# Reviewing a minibinder against a polyketide cyclase/dehydrase

A tryptophan near the start of an arginine-rich helix marked this site on the target, a polyketide cyclase/dehydrase from Actinomycetes. Loops and a strand made up most of the remaining surface.

Target sequence: MTRVRVVHEADLPWSVSQVWRVVTNVDQWRWRSDLERCERVGEHDFVEYPNGATPIRFTTVRREEERVWEFTINGESLKGSWQGVFTSTASGCLARFTEDVVVRGRFVPRWVARLFLRSYQARYFRDLRAELRRRYGEAGA

Starting minibinder, 65 residues: DDFAGFSRYQLLPLADAVADVANGLYDDDDDEFYDDDDDDDDEPTAESARRFLKYLRRELKRMDQ

Structure prediction before any mutation:
């Protein structure tokens, strides 16, 4: 098993409230290009169904409105935790997402597992910026 | 089977990134991404990236069958 920790920091020219609303609303998931389905399955749990892949269950362990969201990740081949910290800035929102996961035997070198997570996070932020733009307009603040 | 639970949608971008490493084109200076691990022994070489790329492409071909 290979343990990796990746941090992605993005300066988003939309308010914390706007970013938080998009990120934390699991019922409006269709902006995610990597998912075929996402289901809220409990008060603090949701399941993502990545395209053609096995489902991943997420359980919230910390939620501080418009500041911090933390959840566990429990999938067939990927287990661990995710933390999102959202900070108001003069130009919008600084989003700092940390993923600390164990990849079961499929990404033997750690550098490969890091590339995998970076690819996944890059796609996530591309989708997120597109959805923020769609809902709230081009960055101008 | 090493990639059970993953799809080609997840592995294709990985293959592109590994190919960039193999060709010396990967930019690891992206300020938006970093890790906190201090293990320099886990760095790729062009050769190890080419070997992993061959393995990954073989698995992707199997997934398309």
């Amino acid at each position: 098993m290979t343990r990796v920790r990746v941090v992605h920091e993005a300066d988003l020219p939309w308010s914390v409230s706007q970013v938080w609303r998009v990120v934390t609303n699991v019922d409006q998931w269709r902006w995610r290009s990597d998912l075929e389905r996402c289901e809220r399955v409990g008060e603090h749990d949701f399941v993502e169904y990545p395209n053609g892949a096995t489902p991943i269950r997420f359980t919230t362990v910390r939620r501080e409105e418009e500041r911090v969201w933390e959840f566990t990740i429990n999938g067939e081949s990927l287990k661990g935790s995710w933390q999102g910290v959202f900070t108001s800035t003069a130009s919008g929102c600084l989003a700092r997402f940390t993923e600390d996961v164990v990849v079961r035997g499929r990404f033997v070198p750690r550098w490969v597992a890091r590339l995998f997570l970076r690819s996944y996070q890059a796609r996530y932020f591309r989708d997120l910026r597109a959805e923020l733009r769609r809902r709230y307009g081009e960055a101008g603040a | 089977d090493d990639f059970a639970g993953f799809s080609r949608y997840q592995l294709l971008p990985l293959a592109d990134a590994v190919a960039d490493v193999a060709n010396g084109l990967y930019d690891d200076d992206d300020d938006e991404f970093y890790d906190d691990d201090d293990d320099d022994d886990d760095e790729p070489t062009a050769e190890s990236a080419r070997r992993f790329l061959k393995y990954l492409r073989r698995e992707l071909k199997r997934m398309d069958q």

Every structure and every effect on binding described here was computed, and none was measured.

At the outset, the binder's first helix lay against target Trp111, Val112, Leu115 and Phe116. Its N-terminal loop met the target's loops, while a long acidic loop ran past the strand and several arginines. Each candidate was made by mutating the best binder so far, the incumbent, and was compared with it.

## Candidate 1

The first mutation put glutamate in place of Asp1, which had no lasting contact with the target. It was predicted to be tolerated without benefit, so the starting design stayed. Glu1 found no partner either, consistent with a free chain end.

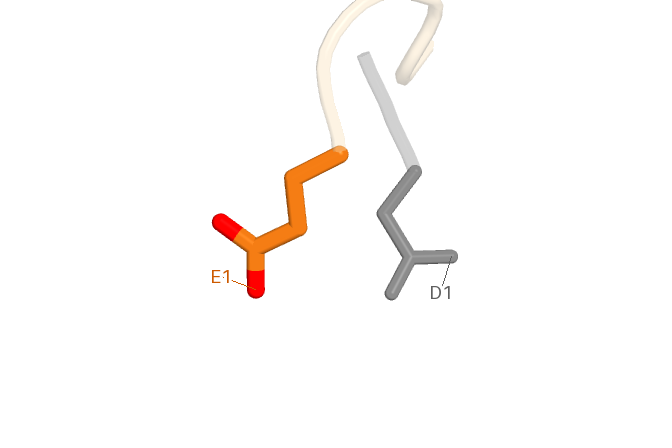
Glutamate (orange) in place of Asp1 (gray), with no target residue, blue in other close-ups, near enough to be drawn. These views use one predicted model apiece and draw its polar contacts as dashes; the text follows the consensus of the predictions, so the two can differ.

## Candidate 2

This candidate had threonine in place of Gly5, tyrosine in place of Leu14 and tryptophan in place of Tyr34. On the target, Gly5 had hydrogen-bonded to Thr54, Leu14 had touched Val112, Leu115 and Phe116, and Tyr34 had paired backbones with Val7.

It was predicted to bind far more weakly and was dropped. No reliable pose emerged. All three side chains grew, so crowding was plausible, but none could be singled out.

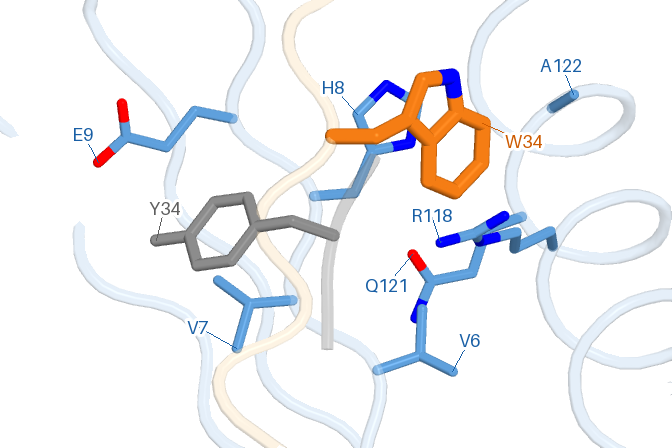
Tryptophan in place of Tyr34, near target Val7, His8, Glu9 and Arg118.

## Candidate 3

Glutamate in place of Asp1 returned, with glycine in place of Asp31 and valine in place of Glu59. None of the old residues had engaged the target consistently.

The combination was expected to enhance affinity and became the incumbent. Gly31 only grazed target Glu9, and the other two stayed clear. Elsewhere, binder Phe3, Ala4 and Asp36 gained contacts with target Val108, Glu76 and Arg5, respectively. A more flexible, less charged loop may have settled better, though the mutated residues' own contacts explained little.

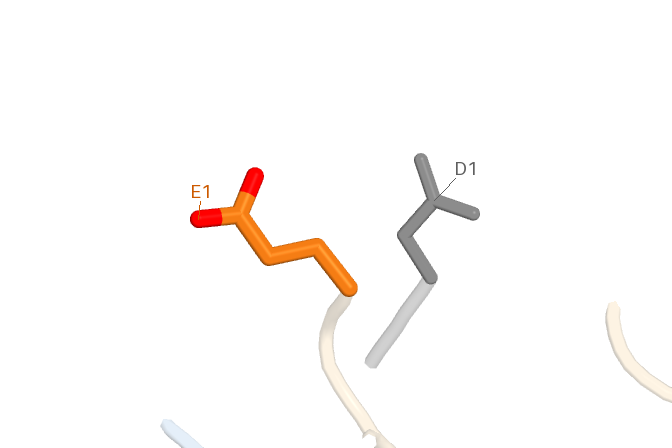
Glutamate in place of Asp1, with no target residue close enough to show.

## Candidate 4

Next came proline in place of Ala4, a loop residue resting against target Glu76. The mutation was predicted to improve binding and was carried forward.

Pro4 kept that contact, reached target Arg104 and made a backbone hydrogen bond to target Ser77, while binder Phe6 gained target Val103. The proline ring probably supplied extra surface and held the loop in a suitable shape.

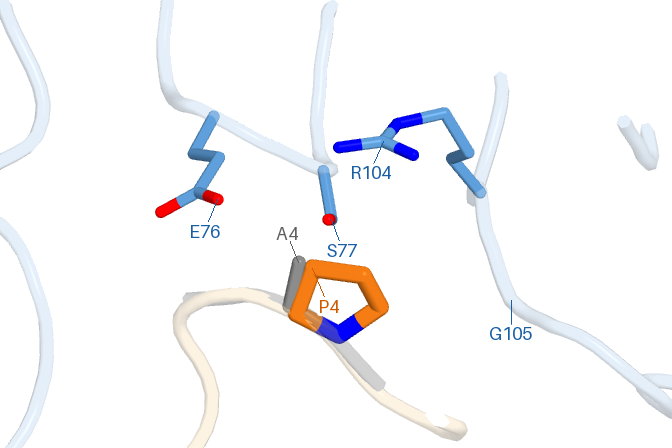
Proline in place of Ala4, beside target Glu76, Ser77, Arg104 and Gly105.

## Candidate 5

The mutations were serine in place of Asp2, isoleucine in place of Ala17 and arginine in place of Asp39. Asp2 had lain against target Arg106 and bonded to its backbone, Ala17 had touched target Leu115, and Asp39 had been free.

Together they were predicted to be severely damaging and were discarded. Ser2 kept only the backbone bond, Ile17 added target Ser119, and binder Tyr26 lost its hold on target Arg118. Added bulk may have displaced Tyr26, or the shift toward positive charge may have suited this arginine-rich site poorly.

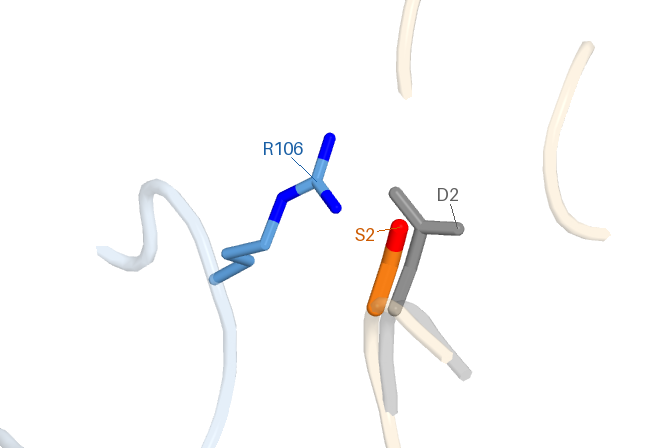
Serine in place of Asp2, next to target Arg106.

## Candidate 6

Glutamine in place of Phe6 was paired with alanine in place of Gly31. Phe6 had nestled among target Ser77, Val103 and Phe116, while Gly31 had skimmed target His8 and Glu9.

The pair was expected to reduce affinity and was not kept. Gln6 hydrogen-bonded to Ser77 and still met Phe116 but lost Val103, and Ala31 had no stable contact. An amide probably filled this largely nonpolar spot less well, although losing the glycine may also have mattered.

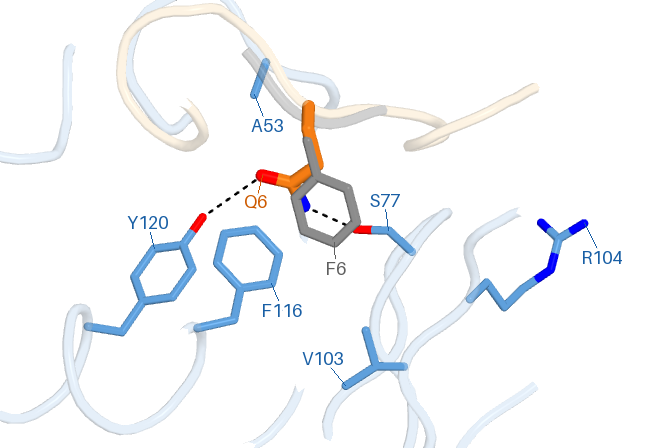
Glutamine in place of Phe6, among target Ser77, Val103 and Phe116.

## Candidate 7

Here tryptophan stood in place of Val18 and phenylalanine in place of Asp42. Val18 had touched target Trp111. Asp42 had met target Pro109 and Arg110 and hydrogen-bonded to the backbone of Arg110 and Trp111.

Much weaker binding was predicted, and the incumbent remained. The binder could not be placed with confidence. Two large rings may have overcrowded the start of the target helix.

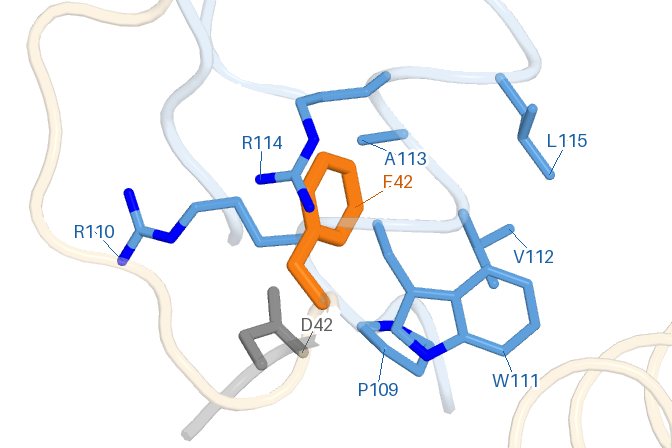
Phenylalanine in place of Asp42, laid onto the earlier design's pose near target Pro109, Arg110 and Trp111.

## Candidate 8

The second helix received asparagine in place of Ser48 and leucine in place of Phe52. Ser48 had brushed target Trp111, whereas Phe52 had covered target Pro109, Trp111 and Val112.

These mutations were predicted to impair binding sharply and were set aside. There was no dependable pose to inspect. Leucine perhaps lacked the reach to span that patch, but the asparagine could not be excluded as a cause.

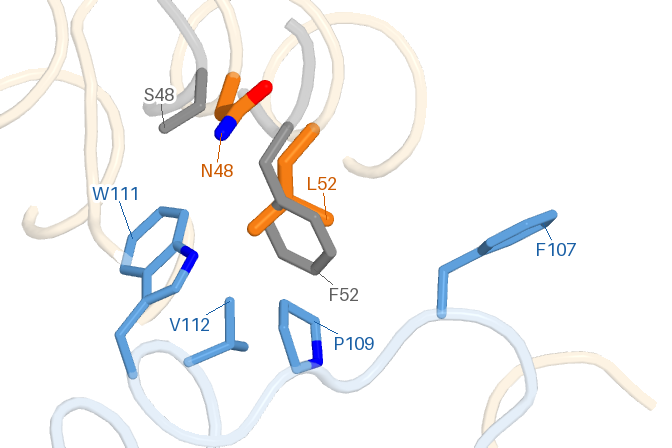
Leucine in place of Phe52 and asparagine in place of Ser48, near target Phe107, Pro109, Trp111 and Val112.

## Candidate 9

This candidate carried alanine in place of Asp42, threonine in place of Glu43 and methionine in place of Phe52. On the target, Asp42 had bonded to the backbone of Arg110 and Trp111, Glu43 had formed a salt bridge with Arg114, and Phe52 had covered Pro109, Trp111 and Val112.

Predicted affinity hardly moved, and the incumbent stood. Ala42 and Thr43 merely grazed Trp111, while Met52 lay against target Phe107, Trp111 and Val112. The lost polar contacts seemed dispensable here, and long, flexible methionine apparently stood in for the ring.

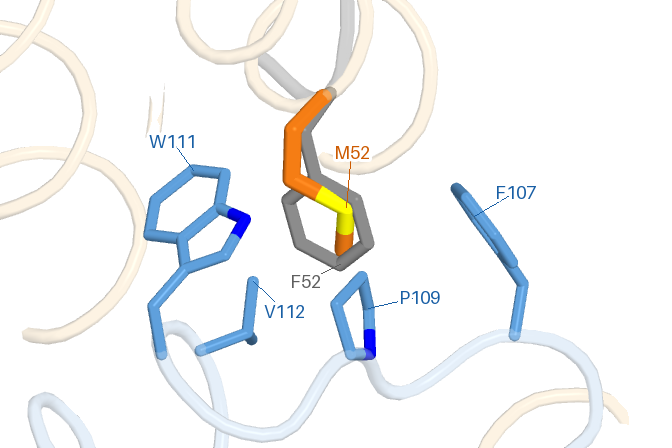
Methionine in place of Phe52, with target Phe107, Pro109, Trp111 and Val112.

## Candidate 10

Tyrosine went in place of both Glu32 and Phe52. Glu32 had paired backbones with target Glu9, bringing like charges close, and Phe52 had sat on target Pro109, Trp111 and Val112.

The candidate was predicted to bind more tightly and took over as incumbent. Tyr52 retained the old contacts, added target Phe107 and hydrogen-bonded to its backbone. Tyr32 made only glancing contact with target Val7 and His8. The new hydrogen bond, relief of charge repulsion, or both could have been responsible.

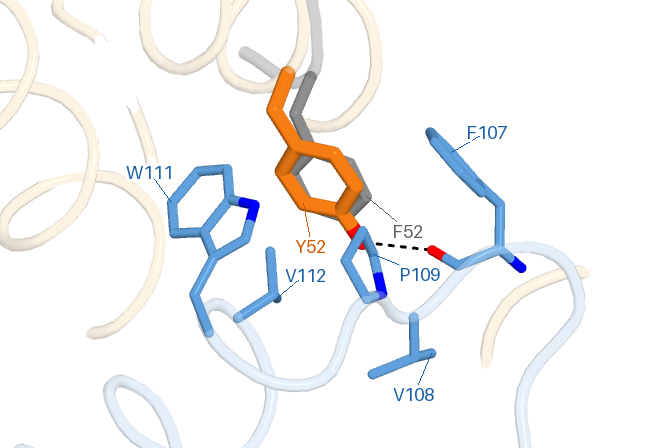
Tyrosine in place of Phe52, beside target Phe107, Pro109, Trp111 and Val112.

## Candidate 11

A single mutation put glutamate in place of Tyr9, which had leaned on target Asn51. It was predicted to be neutral and was not adopted. The new glutamate hydrogen-bonded to Asn51 and formed a salt bridge with target Arg123, gains perhaps offset by the cost of drawing a charge out of water.

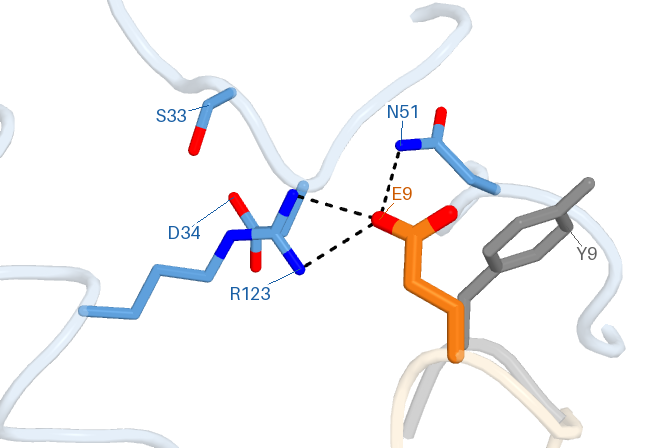
Glutamate in place of Tyr9, near target Asn51 and Arg123.

## Candidate 12

Aspartate was tried in place of Tyr52, which had bonded to the backbone of target Phe107 and covered that residue, Pro109, Trp111 and Val112.

This mutation alone was expected to reduce affinity greatly, and it was rejected. No trustworthy pose remained. A short, charged side chain was probably unable to cover this nonpolar patch and costly to bury there.

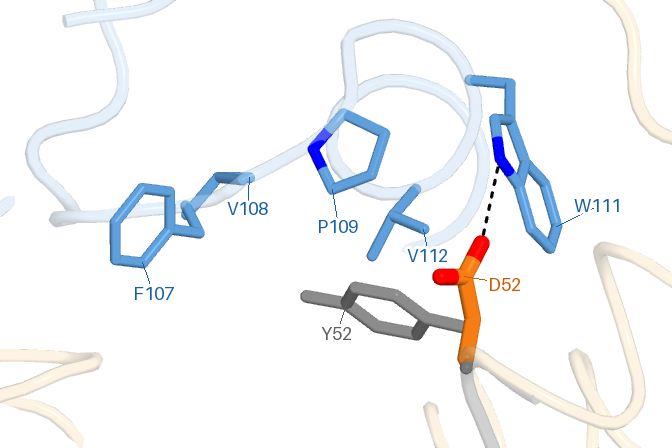
Aspartate in place of Tyr52, with target Phe107, Pro109, Trp111 and Val112.

## Candidate 13

Tryptophan in place of Phe3 accompanied valine in place of Leu14. Phe3 had touched target Val108, and Leu14 target Val112, Leu115 and Phe116.

The pair was predicted to be tolerated, leaving the incumbent unchanged. Trp3 spread across Val108, Val112 and Phe116, while Val14 kept only Phe116. The larger ring may have made up for the smaller helix residue.

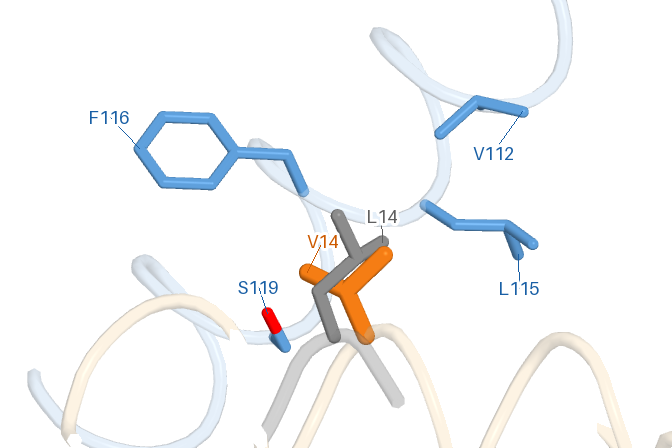
Valine in place of Leu14, facing target Val112, Leu115, Phe116 and Ser119.

## Candidate 14

The binder took proline in place of Asp28, valine in place of Phe33 and glutamine in place of Ser48. Asp28 had skimmed target Arg118, Phe33 had paired backbones with target Val7, and Ser48 had brushed target Trp111.

No appreciable change in affinity was expected, and none of the three was retained. Pro28 made a backbone hydrogen bond to Arg118, Val33 kept the pairing and touched target Val7 and Glu9, and Gln48 stayed peripheral. Binder Asp42 lost its hydrogen bonds, so gains and losses may have cancelled.

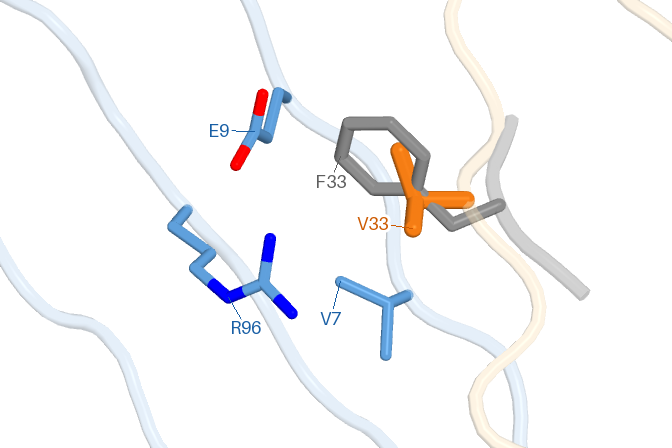
Valine in place of Phe33, near target Val7, Glu9 and Arg96.

## Candidate 15

Proline in place of Asp28 and valine in place of Phe33 were then tested by themselves, replacing the same neighbours of target Arg118 and Val7.

Predicted binding again matched the incumbent, which stayed. Pro28 bonded to Arg118 as before, while Val33 touched target Glu9 without the backbone pairing. The similar outcome suggested that Gln48 had mattered little.

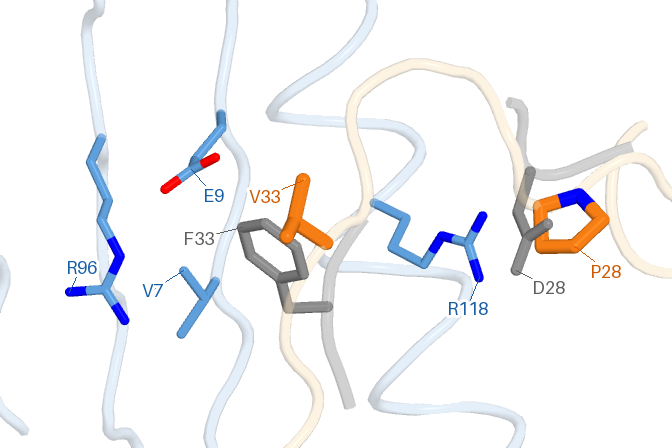
Valine in place of Phe33 and proline in place of Asp28, with target Val7, Glu9, Arg96 and Arg118.

## Candidate 16

The first helix received tryptophan in place of Tyr9 and glycine in place of Gln10. The old residues had touched target Asn51 and Phe116, respectively.

The mutations were predicted to impair binding and were dropped. Trp9 stayed on Asn51, and Gly10 traded Phe116 for a backbone hydrogen bond to target Tyr120. Binder Gly5, Phe6 and Ser7 also shifted their contacts. Glycine may have both removed packing and loosened the helix, though its effect was not isolated.

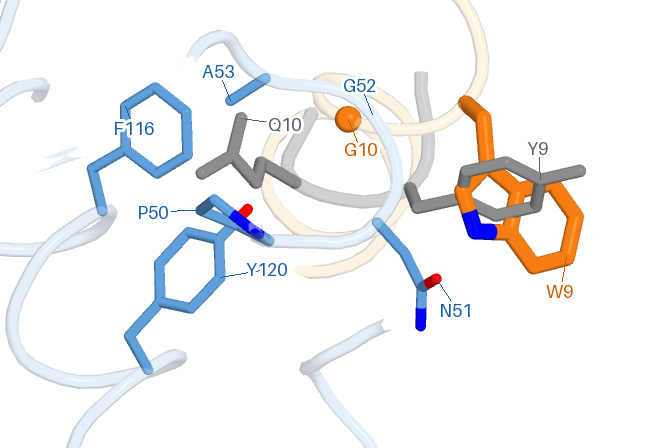
Glycine in place of Gln10 and tryptophan in place of Tyr9, near target Asn51, Phe116 and Tyr120.

## Candidate 17

This candidate combined glutamate in place of Asp41, alanine in place of Glu47 and aspartate in place of Tyr52. Only Tyr52 had steadily engaged the target, around Phe107 and Trp111.

A steep loss of affinity was predicted, so the incumbent held. The complex could not be modelled reliably. Asp52 was the likely cause, having had a similar effect alone.

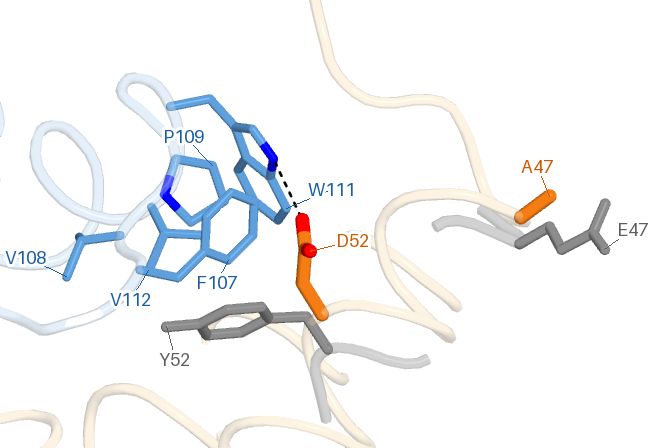
Aspartate in place of Tyr52 and alanine in place of Glu47, with target Phe107, Pro109, Trp111 and Val112.

## Candidate 18

Aspartate went in place of both Ala17, which had rested on target Leu115, and Tyr52, which had covered target Phe107, Pro109, Trp111 and Val112.

The combination was predicted to be highly damaging and was discarded. Asp52 hydrogen-bonded to Trp111 but left the rest of the patch, and Asp17 scarcely reached target Leu115 and Ser119. Lost coverage at position 52 probably sufficed, leaving the effect of Asp17 unknown.

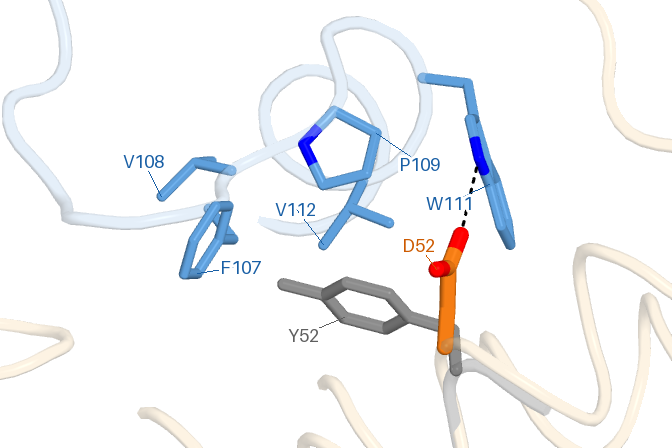
Aspartate in place of Tyr52, near target Phe107, Pro109, Trp111 and Val112.

## Candidate 19

Proline in place of Ser7 came with glutamate in place of Asp35. Ser7 had hydrogen-bonded to the backbone of target Asn51 and touched target Gly52 and Ala53, while Asp35 had grazed target Arg5 and Arg114.

This candidate was predicted to bind much more weakly and was not kept. Glu35 gained a salt bridge and backbone pairing with Arg5, but Pro7 lost the Asn51 bond and binder Gly5 lost its bonds to target Thr54. Proline cannot donate a hydrogen bond and may have distorted the loop, although it was not tested alone.

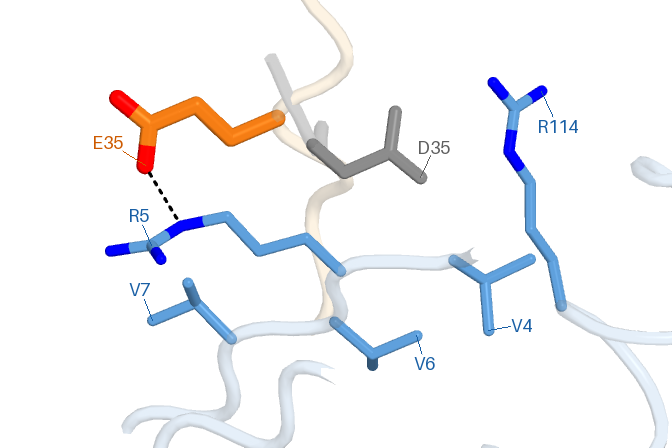
Glutamate in place of Asp35, beside target Arg5, Val7 and Arg114.

## The resulting design

The best design overall was candidate 10: EDFPGFSRYQLLPLADAVADVANGLYDDDDGYFYDDDDDDDDEPTAESARRYLKYLRRVLKRMDQ

It carried glutamate in place of Asp1, proline in place of Ala4, glycine in place of Asp31, tyrosine in place of both Glu32 and Phe52, and valine in place of Glu59. It was predicted to bind far more tightly than the start, through a confidently modelled interface.

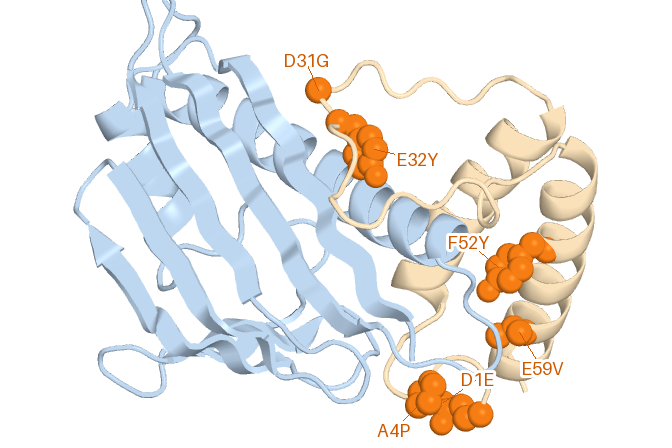
The whole final complex, with the target pale blue, the binder pale orange and side chains that differ from the start as orange spheres.

## What the predictions favored

At binder position 52, the predictions favored a long, mostly nonpolar side chain over target Phe107, Pro109, Trp111 and Val112. Tyrosine also offered a hydrogen bond to the backbone. Methionine appeared in a tolerated combination and leucine in a damaging one.

In the N-terminal loop they favored Pro4, the only improvement traced to a single mutation, followed by Gly5 bonded to target Thr54, aromatic Phe6 between target Val103 and Phe116, and Ser7 bonded to target Asn51. Along the target helix, the favored binder kept Gln10 and modestly sized nonpolar residues at 14, 17 and 18. Its acidic loop complemented the target's arginines, although individual polar contacts there seemed replaceable, and both candidates that removed an acid at 31 or 32, near target Glu9, were predicted to be advantageous.

The clearest thing to avoid was aspartate at 52. With less certainty, since these mutations came in combinations, the predictions also disfavored replacing Gly5, Phe6 or Ser7, putting glycine at 10, and adding bulk at 14, 17 or 18.